The target is an ArsR-family DNA-binding transcriptional regulator from Actinomycetes. Its binding site is a largely helical, largely nonpolar surface, bordered by loops and a few charged side chains. The binder is a 65-residue minibinder that lays two helices across it.

Target sequence: MTVPATTDAVAAVGGPHPENPSPAQVDAAVVSFAMLADPTRVRMLWAMSSREMDVASLAAAAGCRPTVASQHLSKLRLAGLVEGTREGRRIVYRLRGGHVRNLLREAMFQADHQITGEPVHD

Starting binder sequence: SPEENEELAQVFVSLRRQARRLYNWVARELKTAGGAGAAKLRRKLRVLKKFMTFIRDFVREKRAQ

At the start, the binder's first helix runs from target W46 and M108, past F33, to P21. Its second helix returns along target V30, A34 and A37 to P39. Each step mutates the current lead, meaning the best binder so far. All structures and changes in binding are computed predictions, and none has been confirmed by measurement.

## Step 1: F12->L

Binder F12, in the first helix, rests against target V42. Against the target, the F12->L form is predicted to perform far better than the starting design, and it becomes the current lead. Leucine keeps the contact with V42, while binder E7, L8 and V11 gain contacts with target W46, V42 and A107, respectively. The smaller side chain probably lets this part of the helix settle more closely.

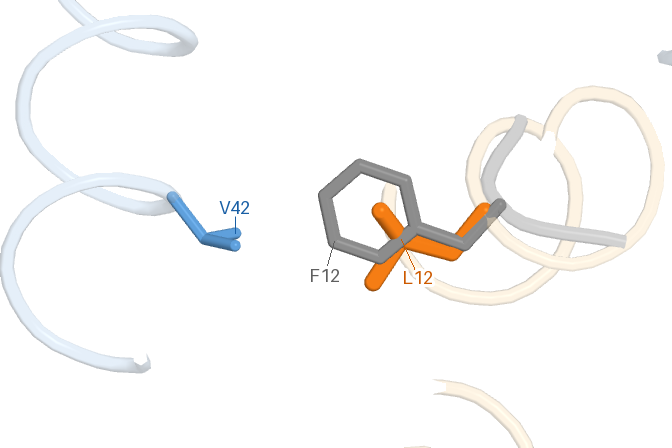
F12->L beside target V42, with the old side chain gray, the new one orange and the target's residues blue. Dashes in these pictures mark polar contacts in a single prediction; only those that persist from model to model count as bonds in the text.

## Step 2: V11->F

Binder V11 sits among target W46, A107 and M108. Checked in silico, V11->F looks like a large downgrade. The ring lies against target L103 and L104 instead, the binder shifts, and its E7, L8 and L15 each lose a contact. Accommodating this ring seems to cost packing along the first helix.

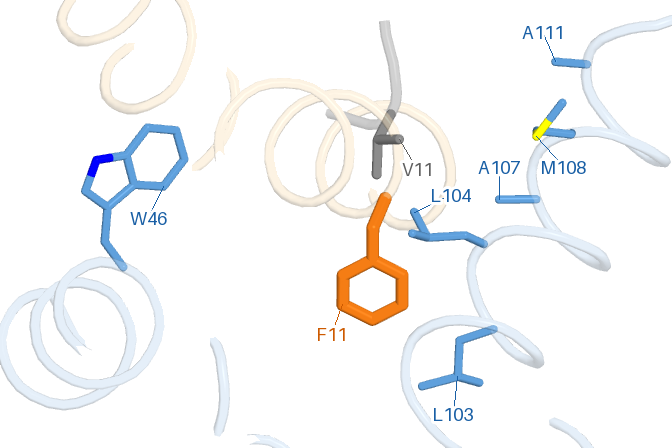
V11->F among target W46, L103, L104, A107 and M108.

## Step 3: A19->I

Binder A19 presents its methyl group to target F33. Judged against the current lead, the A19->I variant's predicted hold on the target is far looser. No reliable bound arrangement emerges, so there are no new contacts to inspect. A plausible reading is that the helix passes too close to F33 to admit a bigger side chain.

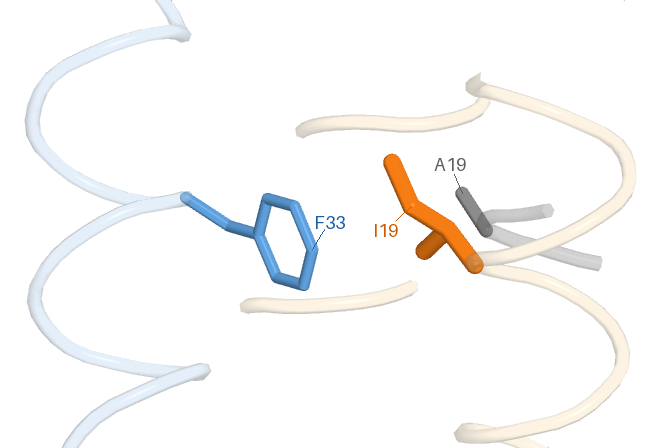
A19->I next to target F33.

## Step 4: V26->W

Binder V26, late in the first helix, only grazes a target valine that is also numbered 26. The V26->W form is predicted to perform far worse than the current lead, and it cannot be placed on the target with confidence. A light contact need not mean spare room, and the indole ring may simply not fit.

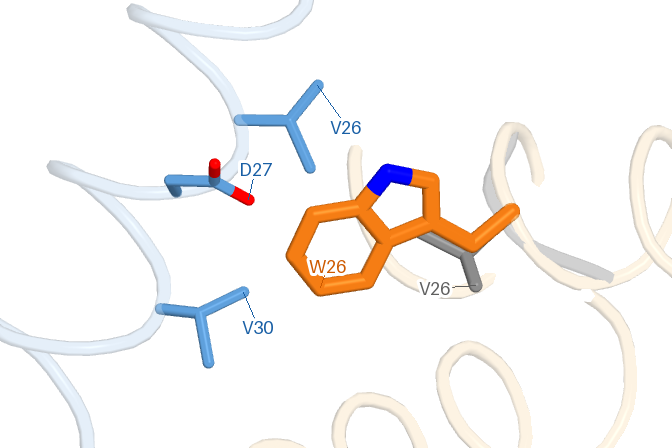
V26->W laid onto the earlier design's pose, near target V26, D27 and V30.

## Step 5: F54->I

In the second helix, binder F54 covers target A37, D38, P39 and V42. In silico, F54->I looks like a downgrade. Isoleucine keeps the contacts from A37 to P39 but misses V42, and the binder shifts, rearranging the first helix's contacts around target W46. The ring's longer reach probably helps it span this patch.

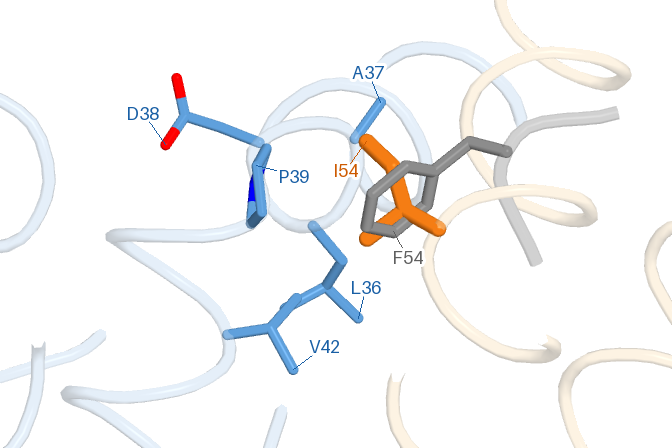
F54->I with target L36, A37, D38, P39 and V42.

## Step 6: W25->Y

Binder W25 lies against target P21 and V26 at one end of the site. The W25->Y variant's modelled hold is neither firmer nor looser than the current lead's, so tryptophan stays. Tyrosine touches target N20 and P21, while binder K44 loses touch with target V26. Either flat ring apparently serves against this proline-containing loop.

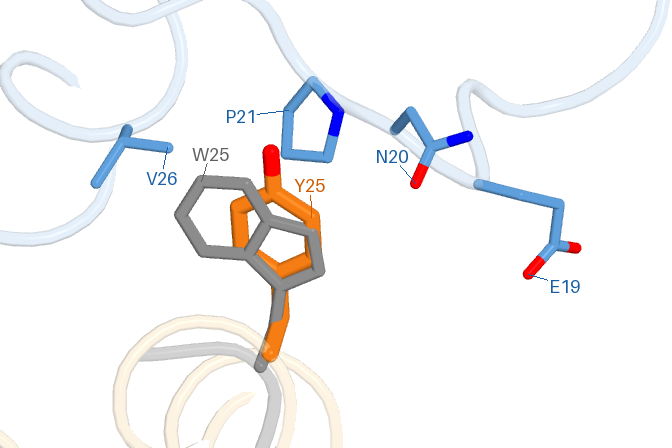
W25->Y near target N20, P21 and V26.

## Step 7: V11->W

This mutation puts the largest aromatic side chain where binder V11 meets target W46, A107 and M108. The V11->W form is predicted to perform on a par with the current lead and is not kept. Tryptophan retains W46 and A107, although binder L8 and L15 each lose a contact. Size alone therefore cannot explain the phenylalanine result; the difference may be that tryptophan fits without displacing the binder.

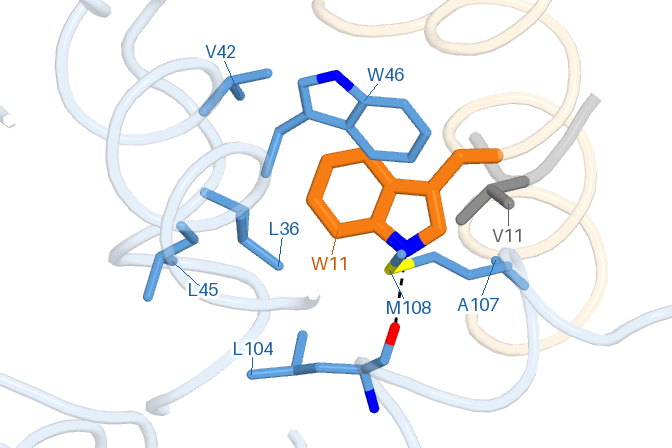
V11->W among target V42, W46, L104, A107 and M108.

## Step 8: A19->W

Here an aromatic ring replaces the methyl of binder A19, opposite target F33. Checked computationally, A19->W looks like a severe downgrade. As with isoleucine, no dependable pose is found. Aromatic rings can stack well when they have space, but both results suggest that little is available here.

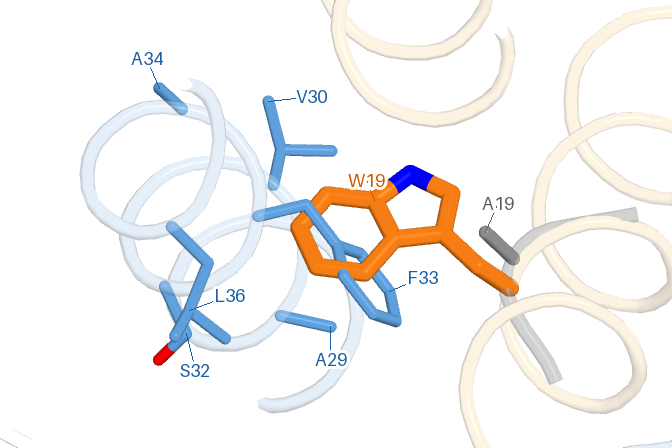
A19->W laid onto the earlier design's pose, near target V30, F33 and L36.

## Step 9: F51->Y

Binder F51, in the second helix, nestles against target F33, L36 and A37. Judged against the current lead, the F51->Y variant's computed hold is far looser. Tyrosine touches the same residues, though binder E7 loses target W46 and binder F54 loses target V42. These changes hardly explain so large a drop. One possibility is the cost of burying a hydroxyl without a hydrogen-bond partner.

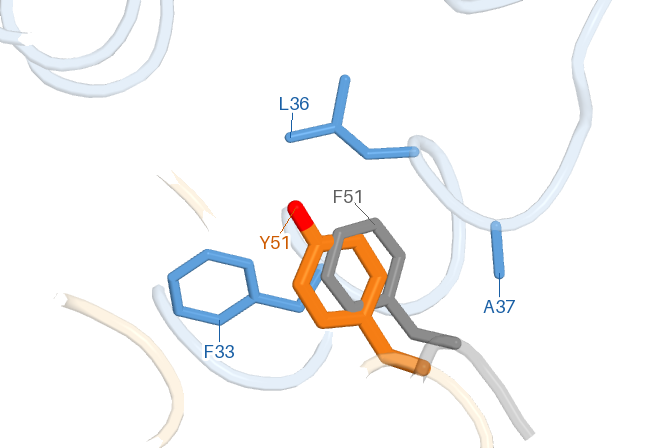
F51->Y against target F33, L36 and A37.

## Step 10: F51->W

The same binder phenylalanine, seated on target F33, L36 and A37, now becomes tryptophan. The F51->W form is expected to perform far worse than the current lead, and its placement on the target is uncertain. Together with tyrosine, this suggests a pocket suited to a plain phenyl ring, with little tolerance for added bulk or polarity.

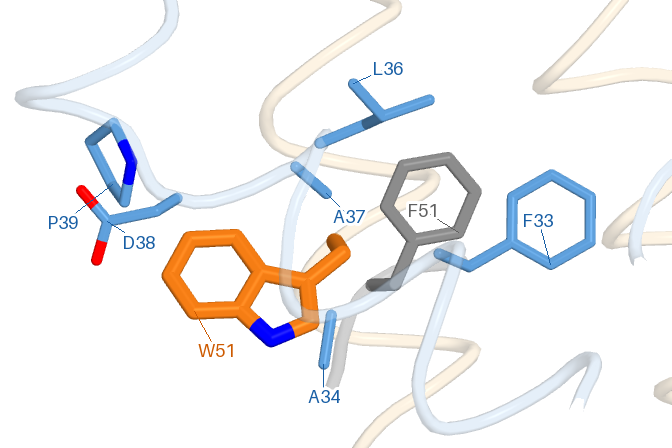
F51->W with target F33, A34, L36 and A37.

## Step 11: R21->V

Binder R21, in the first helix, has no lasting contact with the target. In silico, R21->V looks like a wash, and arginine stays. Valine finds no steady partner either, which is probably why losing both length and charge matters so little.

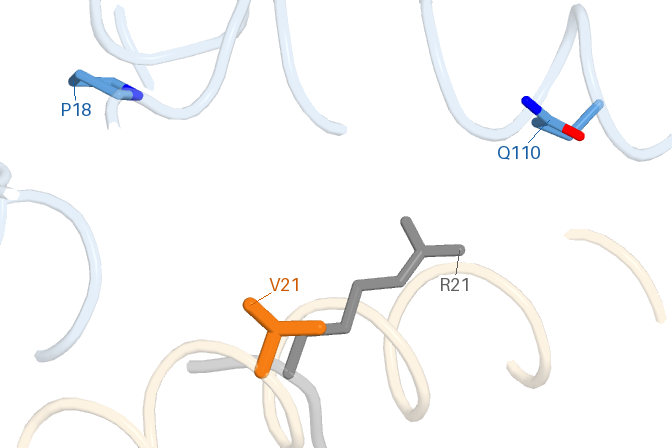
R21->V with target P18 and Q110.

## Step 12: Q18->I

Binder Q18 brushes target H17, F33, L103, E106 and A107. The Q18->I variant's predicted hold is about as firm as that of the current lead, which keeps glutamine. Isoleucine meets target V10, binder L22 reaches target V13, and binder S14 hydrogen-bonds to the backbone of target A107, while binder K44 loses target V26. Added contacts do not necessarily add predicted affinity.

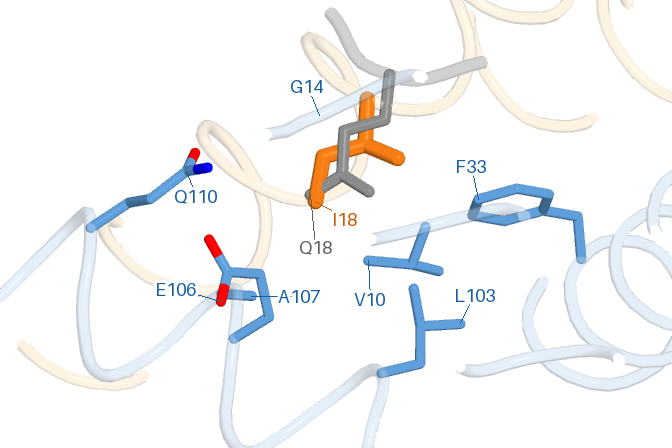
Q18->I among target V10, F33, L103, E106 and A107.

## Step 13: V11->L

Leucine adds a single carbon where binder V11 touches target W46, A107 and M108. Against the target, the V11->L form is predicted to perform far worse than the current lead. Leucine meets target W46 and L104, the binder moves, and its L15 comes away from target A107. As with phenylalanine, trading A107 for L104 may seat the helix less well.

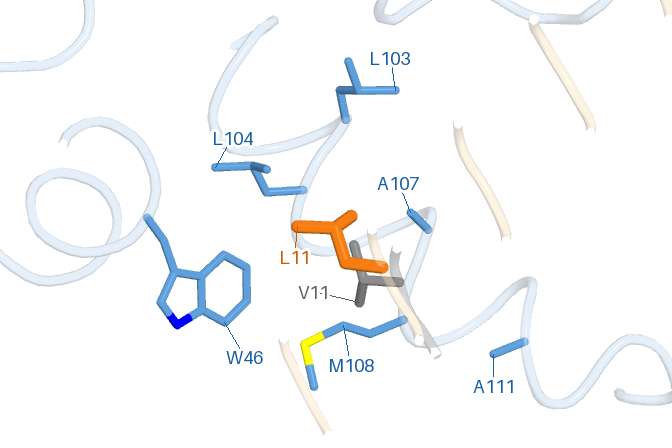
V11->L among target W46, L104, A107 and M108.

## Step 14: V11->S

Serine puts a small polar group in place of binder V11, beside target W46, A107 and M108. Checked in silico, V11->S looks like a large downgrade. Serine makes no stable contact and the binder shifts: its L15 gains target L104, but its E7 and L8 lose target W46 and V42. The hydroxyl likely offers this nonpolar patch too little to keep the helix in place.

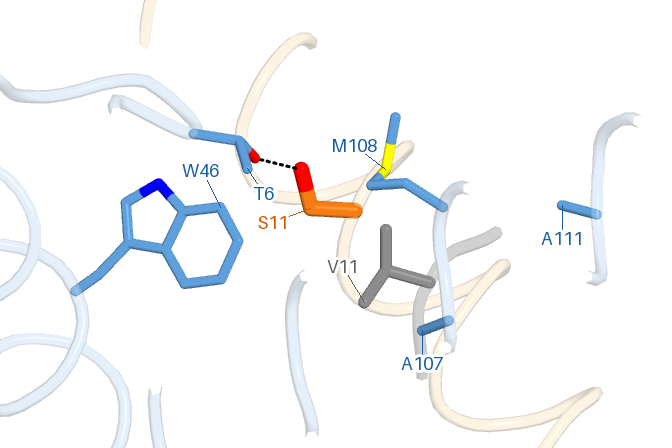
V11->S near target W46, A107 and M108.

## Step 15: L22->R

Binder L22 lies against target V26 and F33. Judged against the current lead, the L22->R variant's modelled hold is far looser, and no convincing complex forms. Arginine would bring a charge between nonpolar side chains, where the cost of shedding its water probably goes unrepaid.

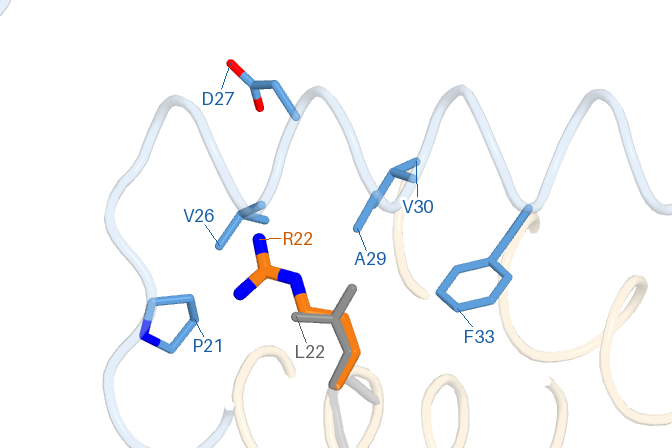
L22->R laid onto the earlier design's pose, near target V26, V30 and F33.

## Step 16: E7->A

Binder E7, early in the first helix, leans on target W46. The E7->A form is predicted to perform better than the current lead and replaces it, carrying F12->L along. The binder shifts, with alanine against target A107. Binder E4 now meets target W46 and M108, despite nearing the like-charged D112, while binder V11 trades its former partners for target L103 and L104. Removing a long, charged side chain seems to allow a better seating, so a shift is not harmful in itself.

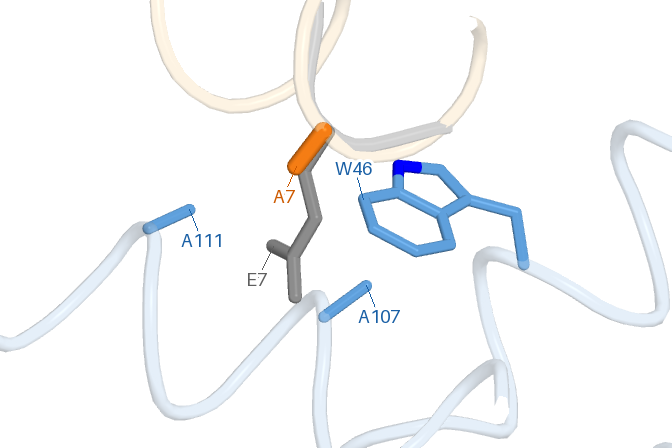
E7->A with the old binder laid onto the new pose, near target W46, A107 and A111.

## Step 17: K44->F

Binder K44, in the second helix, lies along target V26 and V30 and forms a salt bridge with target D27. In silico, K44->F looks like a major downgrade, with no trustworthy pose. Phenylalanine cannot form the salt bridge, but it also brings a rigid, bulky ring to a partly polar edge, and that poor fit may be the problem.

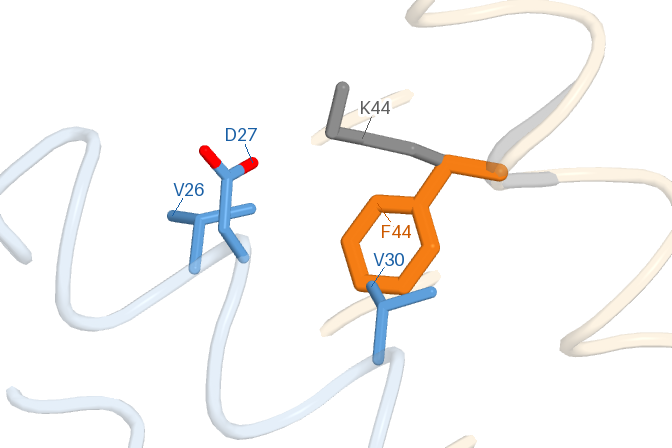
K44->F laid onto the earlier design's pose, beside target V26, D27 and V30.

## Step 18: K44->D

This mutation reverses the charge of binder K44, which pairs with target D27 and touches target V26 and V30. The K44->D variant's predicted hold is neither firmer nor looser, so lysine stays. Aspartate keeps V30 and sits near the like-charged D27, but binder K40 takes over the salt bridge. That handover may cushion the change, and it suggests that the bridge need not come from position 44.

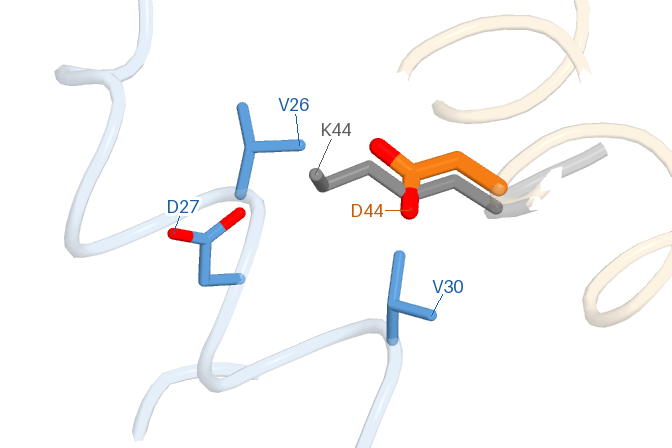
K44->D beside target V26, D27 and V30.

## Step 19: I55->A

Binder I55, in the second helix, only skims target L36. The I55->A form is computed to perform on a par with the current lead and is not adopted. Alanine has no steady partner, and the binder shifts. Its E4 leaves target W46, M108 and D112, while its A7, L8 and V11 pick up target W46, R43 and M108, respectively. These exchanges appear to balance.

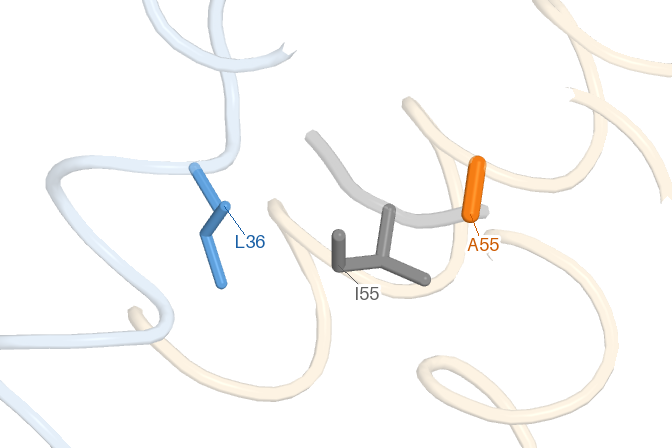
I55->A near target L36.

## The resulting design

The best design of the series carries F12->L and E7->A, and it is predicted to bind far better than the start, with a confidently modelled interface.

Final binder sequence: SPEENEALAQVLVSLRRQARRLYNWVARELKTAGGAGAAKLRRKLRVLKKFMTFIRDFVREKRAQ

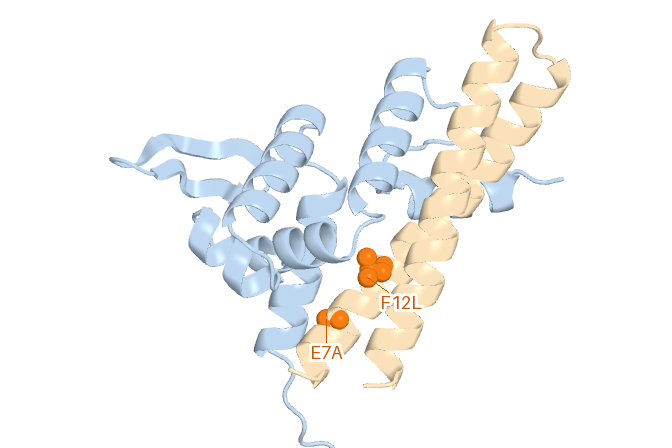
The whole final complex, with the target pale blue, the binder pale orange and the side chains that differ from the start as orange spheres.

## What this target wants

The predictions favor a closely fitted nonpolar face centered on target F33, which binder L15, A19, L22, L48 and F51 surround. Of these, position 19 does best small, 22 as a nonpolar leucine and 51 as phenylalanine. Binder F54 extends that face toward target P39 and V42, where its ring outdoes isoleucine. Binder L8, L15, V47, L48 and F58 also line the interface, but their preferences are untested.

Toward target V42, W46 and A107, the predictions favor alanine over glutamate at binder position 7 and leucine over phenylalanine at 12. Position 11 follows no simple size rule: with E7 still present, valine and tryptophan fare alike, while phenylalanine, leucine and serine fare far worse. There is more freedom at binder positions 18, 21 and 55, and 25 accepts tyrosine as well as tryptophan. Position 44 takes either charge, perhaps because binder K40 can pair with target D27.

The changes the predictions argue against are added bulk at binder positions 19 and 26, a larger or more polar ring at 51, arginine at 22 and phenylalanine at 44.